Scientist: The target is a metal-sensitive transcriptional regulator from Lactobacillaceae, and the site is a mostly helical surface where arginines, acids and glutamines surround small glycines and alanines. How does a nanobody satisfy those charges and still fit closely?

Target sequence: MVQTTANQLKNRLRRADGQLQGILKMVDEGRDCQEILTQLAAVRSGVERMMGVVVAENVKQCVVDESLTAEQQARLQSALDLVVKTH

Starting nanobody: QVQLQESGGGLVQAGGSLRLSCAASGTISGITEMGWYRQAPGKEREFVAAIYVADITNYADSVKGRFTISRDNAKNTVYLQMNSLKPEDTAVYYCAVEKFDGSTLEPEDYWGQGTQVTVSS

Backbone model:
């Protein structure tokens, strides 16, 4: 994994960690369910984005060792962008 | 839409202190993280500190024990108290906010324009 991708992933993990610690404290405090749900949904979405980042990096590493046409590269990038955008 | 205004940067001697402020305005509901990042010339932007719900905080290892993040919910403002400043803390400091839009179920990041902190030895 290249260093810039690793830095992006670490930042997202740190965010998720802080959010989860906050949710634990909110539960202990008996905070409103809608507030807790909002925070949980943010964590879920962040994890999905983290998974997309890892998948995209893995695919790029596999492709670096192969010759692709410009058209094939464009289709690959479009597919990766869609995966990240929807998750 | 969230607008962020940083203030409090400047020039300070090593060992000194500064307090940064970041006021958030606009549609501020749904904020899930408020924090600070910094970027020195020729380097990538790096995490400094963040505050979450229930006042949970995280710090980069390089600033633990020297920097303290806090917020005033009535003013929608986050603060970074920087003590025992070192020349390596010299950077542009950016305020950042993550907001979660319930309608799209996707997080959005907002950034301030940055404030310069220069620590002379």
């Amino acid at each position: 994994m290249v260093q810039t991708t690793a830095n992006q992933l670490k930042n997202r993990l740190r965010r998720a960690d802080g959010q989860l610690q906050g949710i634990l404290k909110m539960v202990d405090e008996g905070r409103d369910c809608q507030e807790i749900l909002t925070q949980l949904a943010a964590v879920r979405s962040g994890v999905e984005r983290m998974m997309g980042v890892v998948v995209a990096e893995n695919v790029k590493q596999c492709v670096v060792d192969e010759s692709l046409t410009a058209e094939q590269q464009a289709r690959l990038q479009s597919a990766l962008d869609l995966v990240v955008k929807t998750h | 839409q969230v607008q962020l205004q940083e203030s409090g940067g400047g020039l300070v001697q090593a060992g000194g202190s500064l307090r940064l402020s970041c006021a958030a305005s606009g549609t501020i509901s749904g904020i899930t993280e408020m924090g600070w990042y910094r970027q020195a010339p020729g380097k990538e932007r790096e995490f400094v500190a963040a505050i979450y719900v229930a006042d949970i905080t995280n710090y980069a290892d390089s600033v633990k024990g020297r920097f303290t993040i806090s917020r005033d919910n009535a003013k929608n403002t986050v603060y970074l108290q920087m003590n025992s400043l070192k020349p390596e803390d010299t950077a542009v400091y950016y305020c950042a906010v993550e907001k979660f839009d319930g309608s799209t179920l996707e997080p959005e990041d907002y950034w301030g324009q940055g404030t310069q902190v220069t620590v002379s030895s």

Colleague: We can follow that substitution by substitution. All the structures and changes in binding here are computed, not measured. Numbering runs sequentially along each chain, with no antibody scheme.

Scientist: Take tryptophan in place of the binder's Val53, in CDR2. The valine rests against the target's Gly22, Met26 and Gln39.

Colleague: That mutant ranks worse than the start and has no reliable bound pose. The indole is probably too bulky for the space valine fills.

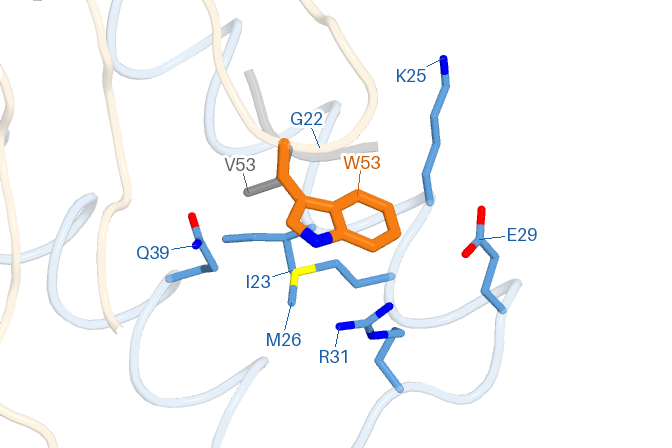
Tryptophan in place of Val53 near Gly22, Met26 and Gln39, with the old side chain gray, the new one orange and target residues blue. Here and below, any dashes link polar atoms that lie close in one sampled model; some don't hold up in repeat predictions, and the text doesn't count them.

Scientist: What about arginine in place of Asn58, a CDR2 residue touching the target's Arg14?

Colleague: The ranking hardly moves, so we keep the starting design. Arginine retains that contact and forms a salt bridge with the target's Asp17, evidently without net benefit.

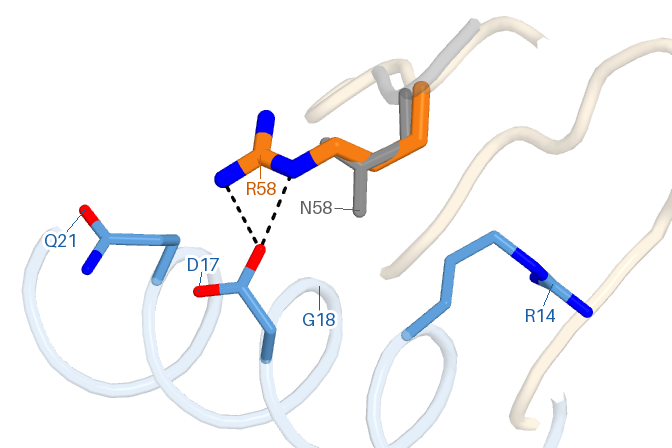
Arginine in place of Asn58, with the target's Arg14 and Asp17.

Scientist: Next come arginine in place of Thr32 in CDR1 and threonine in place of Glu98 in CDR3. Thr32 touches the target's Gln39 and Ala42, while Glu98 pairs with its Arg15 and hydrogen-bonds to its Gln19.

Colleague: This mutant is predicted to bind worse, and its placement is uncertain. Removing an acid and adding a base near Arg15 could both hurt, but their effects can't be separated.

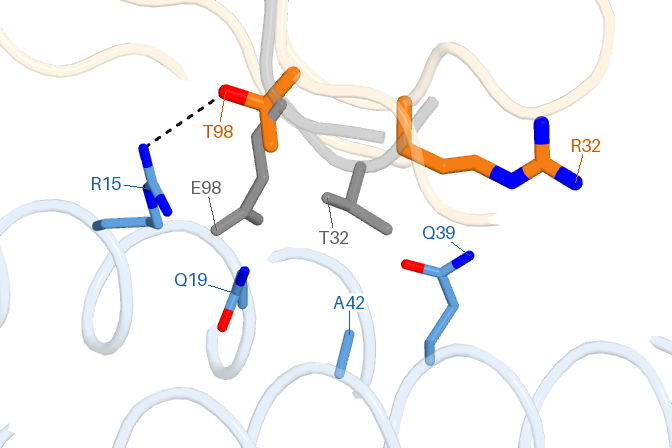
Arginine in place of Thr32 and threonine in place of Glu98, with the target's Arg15, Gln19, Gln39 and Ala42.

Scientist: And lysine in place of Asn58, the residue against the target's Arg14?

Colleague: The modelled interaction gets stronger, making this the best design so far. Lysine lies against Arg14 and Asp17 and forms a salt bridge with the latter, although the binder's Ile56 loses touch with the target's Gly22. Arginine made that bridge too, so perhaps the slimmer lysine tip fits better beside Arg14.

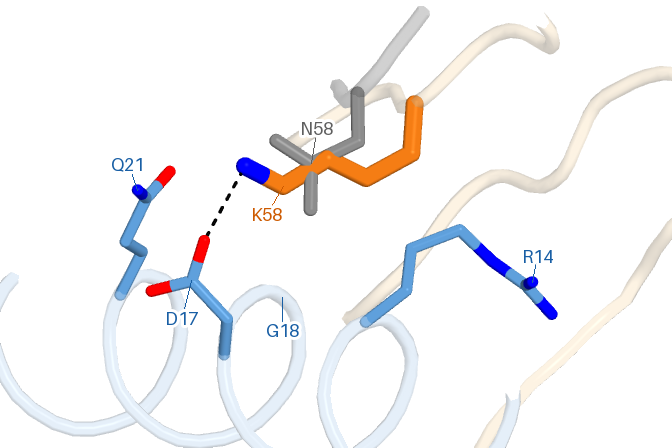
Lysine in place of Asn58, with the target's Arg14 and Asp17.

Scientist: On that design, consider histidine in place of Tyr52 and tyrosine in place of Ile56, both in CDR2. Tyr52 covers the target's Arg15, Gly18 and Gln19, and Ile56 meets its Gln21.

Colleague: The pair ranks far worse, with no dependable pose. Glycine leaves a flat patch that suits a broad ring, and histidine may cover it poorly, though crowding at position 56 could also be responsible.

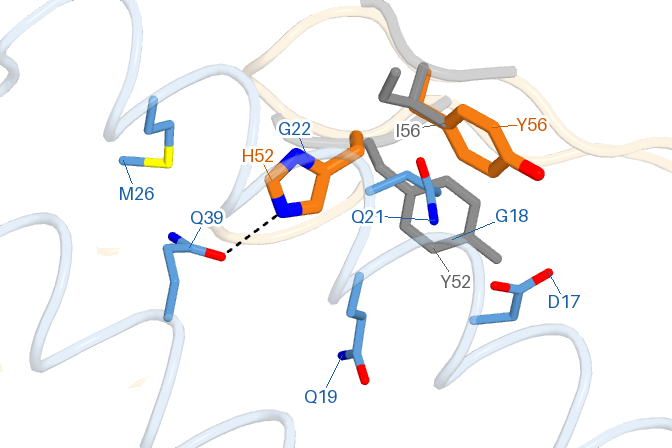
Histidine in place of Tyr52 and tyrosine in place of Ile56, with the target's Gly18, Gln19 and Gln21.

Scientist: What does aspartate in place of Lys58 do? The lysine touches the target's Arg14 and pairs with its Asp17.

Colleague: It is computed to be strongly unfavorable. Aspartate forms a salt bridge with Arg14 but gives up Asp17, which probably now repels it.

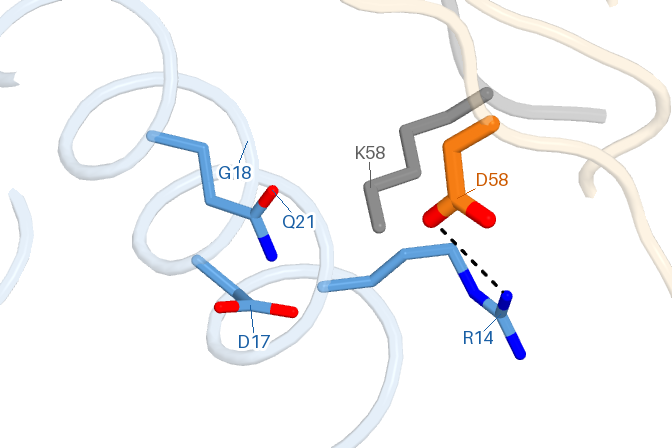
Aspartate in place of Lys58, with the target's Arg14 and Asp17.

Scientist: Suppose we put glycine in place of Glu33 in CDR1 and methionine in place of Phe100 in CDR3. Glu33 pairs with the target's Arg15, and Phe100 sits on its Ala41 and Ala42.

Colleague: Predicted binding is about the same, so neither is kept. Glycine makes no lasting contact, while methionine covers both alanines and reaches the target's Thr38. The binder's Glu106 gains a salt bridge with the target's Arg44 but nears its like-charged Glu48. Gains and losses may cancel.

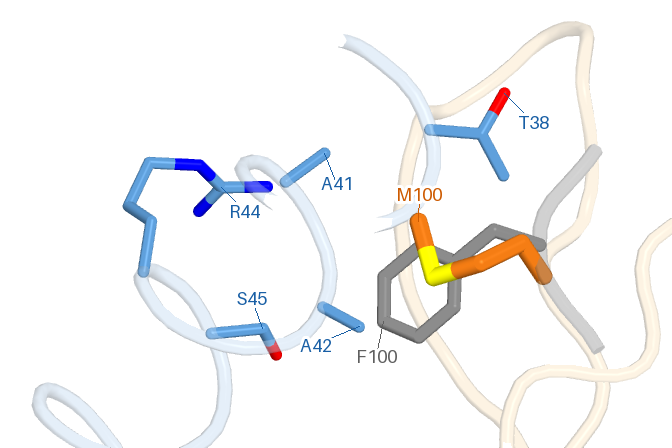
Methionine in place of Phe100, with the target's Thr38, Ala41 and Ala42.

Scientist: How about tryptophan in place of Gly102, a CDR3 residue with no stable target contact?

Colleague: That mutant is expected to be a stronger binder and becomes the best design so far. Tryptophan lies against the target's Leu37 and Thr38 and hydrogen-bonds to Thr38. It likely helps by burying surface that glycine left uncovered.

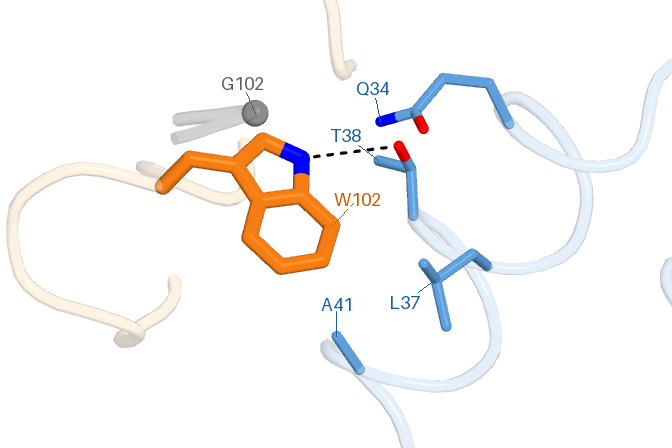
Tryptophan in place of Gly102, with the target's Leu37 and Thr38.

Scientist: Now add serine in place of Ile31 in CDR1 and asparagine in place of Pro107 in CDR3. Ile31 has a backbone hydrogen bond to the target's Gln39. Pro107 touches its Ser45 and Arg49, with a backbone bond to Arg49.

Colleague: This ranks better, and both substitutions carry forward. Serine keeps the Gln39 bond. Asparagine touches the target's Ala42, hydrogen-bonds to that residue's backbone, and makes backbone bonds to Ser45 and Arg49. Replacing proline frees a backbone NH, which may help, but neither substitution can take the credit alone.

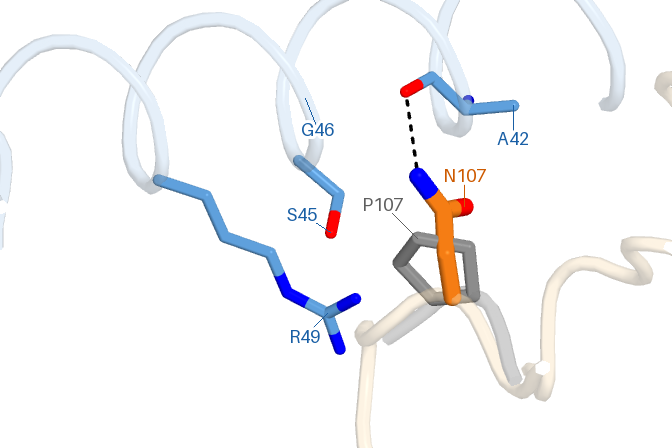
Asparagine in place of Pro107, with the target's Ala42, Ser45 and Arg49.

Scientist: What of proline in place of Ala50, a CDR2 residue that only grazes the target's Arg14?

Colleague: The modelled interaction gets much weaker. Proline makes no consistent contact, the binder's Lys58 slips off Arg14, and its Thr32 loses a backbone bond to the target's Gln19. Proline may distort the strand supporting CDR2.

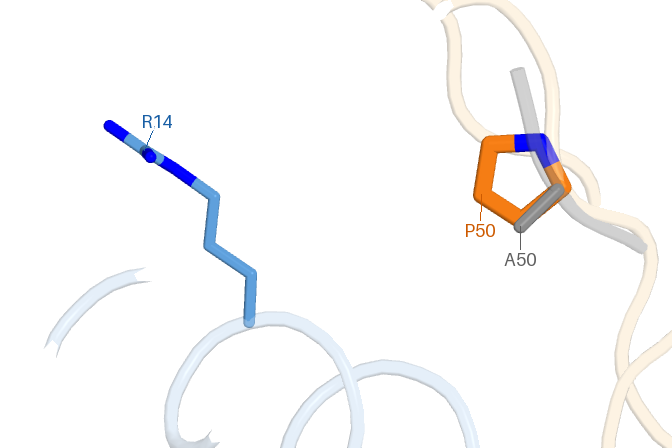
Proline in place of Ala50, with the target's Arg14.

Scientist: Then aspartate in place of Glu33? In the best design so far, this glutamate forms salt bridges with the target's Arg14 and Arg15.

Colleague: It ranks far worse. Aspartate merely brushes Arg15 and Gln19, and both bridges go. Yet glycine was tolerated alongside methionine in an earlier design, so lost bridges may not be the whole story. A short acid might leave its charge buried without a partner.

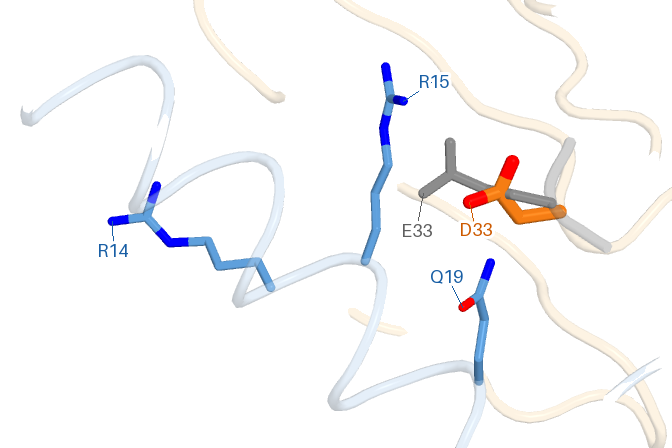
Aspartate in place of Glu33, with the target's Arg14, Arg15 and Gln19.

Scientist: Take lysine in place of Asn107, which bonds to the target's Ala42, Ser45 and Arg49.

Colleague: A weaker binder is expected. Lysine still touches Ala42 and keeps the backbone bonds to Ser45 and Arg49, but loses the hydrogen bond to Ala42. Packing on the target's Arg14 and Arg15 also loosens. A long cation may sit poorly near Arg49.

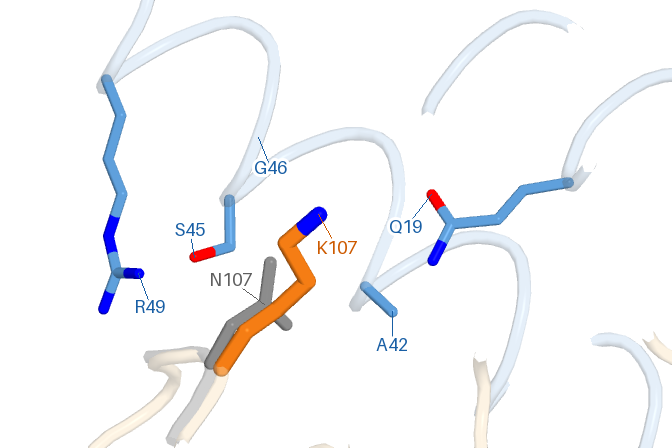
Lysine in place of Asn107, with the target's Ala42, Ser45 and Arg49.

Scientist: And aspartate in place of Tyr52? The tyrosine now hydrogen-bonds to the target's Arg14 while covering its Arg15, Gly18 and Gln19.

Colleague: That is predicted to bind far worse, with no trustworthy pose. Despite the nearby arginines, a small acid apparently can't replace the ring's broad contact.

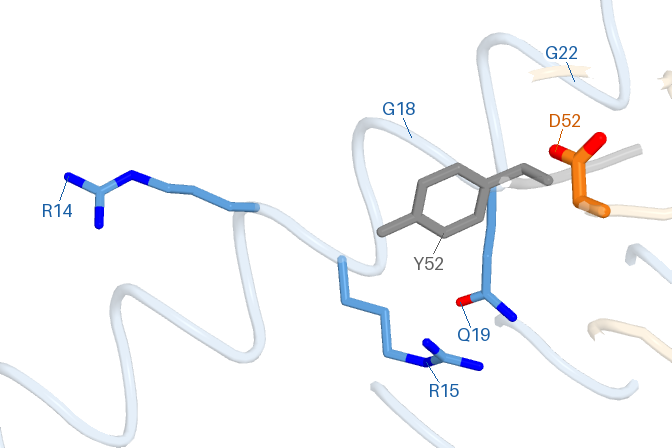
Aspartate in place of Tyr52, with the target's Arg14, Arg15, Gly18 and Gln19.

Scientist: What about aspartate in place of both Glu33 and Tyr52, which each contact the target's Arg14 and Arg15?

Colleague: The mutant ranks far worse and has no reliable placement. Each substitution was unfavorable alone, and nothing suggests that one rescues the other.

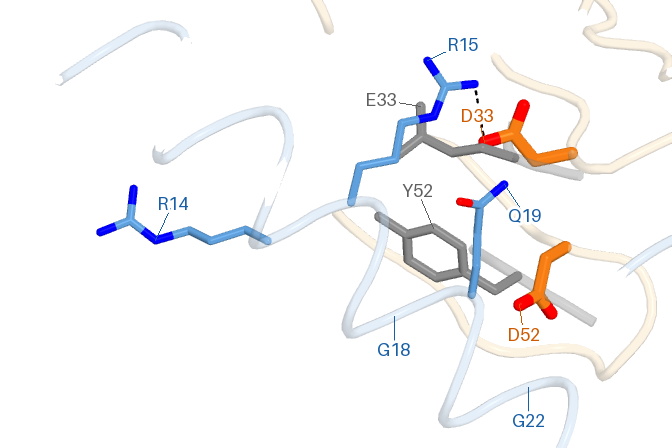
Aspartate in place of both Glu33 and Tyr52, with the target's Arg14, Arg15, Gly18 and Gln19.

Scientist: Consider valine in place of Thr32 and arginine in place of Leu105 in CDR3. Thr32 touches the target's Gln39 and Ala42 and has a backbone bond to its Gln19. Leu105 has one to its Arg44.

Colleague: Together they are computed to be unfavorable. Valine keeps only Ala42, arginine retains the Arg44 bond, and the binder's Glu98 loses its bond to Gln19. The missing hydroxyl or the added positive charge could be to blame.

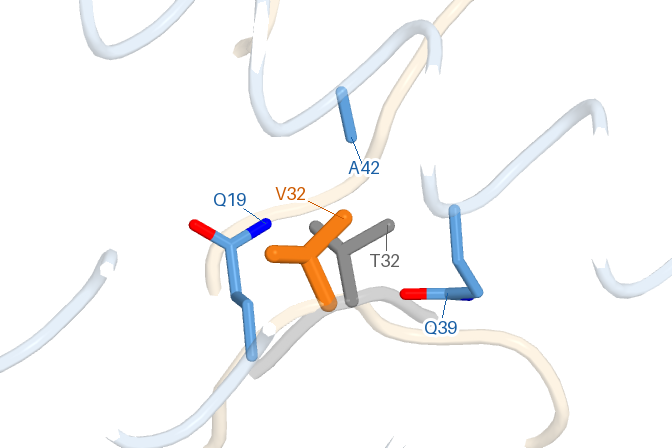
Valine in place of Thr32, with the target's Gln19, Gln39 and Ala42.

Scientist: How does threonine in place of Asn107 fare, given the asparagine's bonds to the target's Ala42, Ser45 and Arg49?

Colleague: It ranks about level, so asparagine stays. Threonine keeps the Ala42 packing and the backbone bonds to Ser45 and Arg49, trading the hydrogen bond to Ala42 for one to Arg49. A small, neutral polar side chain seems sufficient.

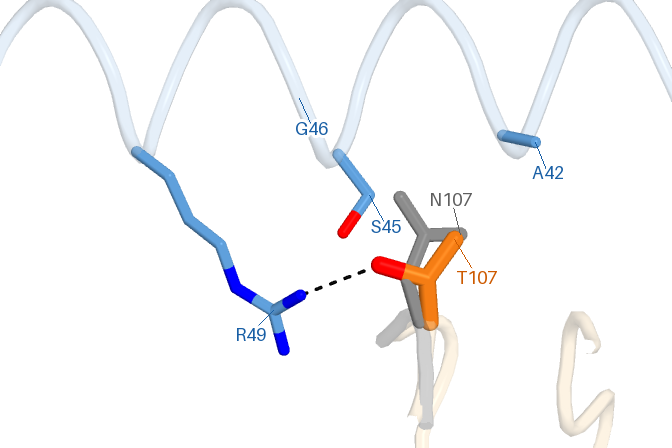
Threonine in place of Asn107, with the target's Ala42, Ser45 and Arg49.

Scientist: And aspartate in place of Thr32, which contacts the target's Gln19, Gln39 and Ala42?

Colleague: Predicted binding gets much weaker. Aspartate holds no steady contact, and the binder also loses its Glu33 bridge to Arg14 and its Glu98 bond to Gln19. This spot probably accommodates charge poorly.

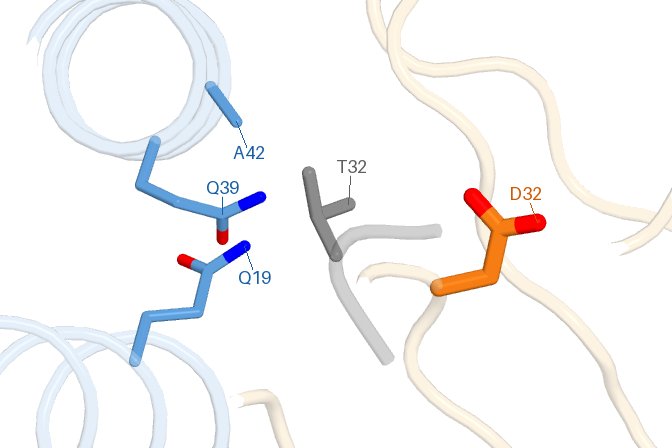
Aspartate in place of Thr32, with the target's Gln19, Gln39 and Ala42.

Scientist: Which design comes out best overall?

Colleague: The one carrying Ser31, Lys58, Trp102 and Asn107. It ranks far better than the start, and its interface is predicted with confidence.

Final nanobody: QVQLQESGGGLVQAGGSLRLSCAASGTISGSTEMGWYRQAPGKEREFVAAIYVADITKYADSVKGRFTISRDNAKNTVYLQMNSLKPEDTAVYYCAVEKFDWSTLENEDYWGQGTQVTVSS

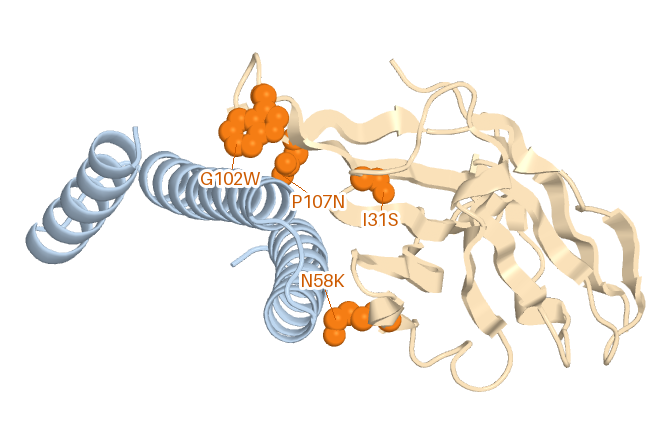
The final complex, with the target pale blue, the binder pale orange and the side chains that differ from the start as orange spheres.

Scientist: So what does this target want from a binder?

Colleague: The predictions favor acids that reach the target's Arg14 and Arg15, supplied by the binder's Glu33, Glu98 and Asp109, with Glu106 facing the target's Arg49. They favor lysine at binder position 58 opposite Asp17, tyrosine at 52 over Gly18, and compact valine at 53. Threonine suits 32, and a small neutral polar residue suits 107. The binder's Phe100 covers the target's Ala41 and Ala42, and Trp102 extends that packing to Leu37 and Thr38.

They disfavor tryptophan at 53, proline at 50, lysine at 107, and aspartate at 32, 33, 52 or 58. Even on this arginine-rich surface, an acid appears useful only where its length and surroundings fit.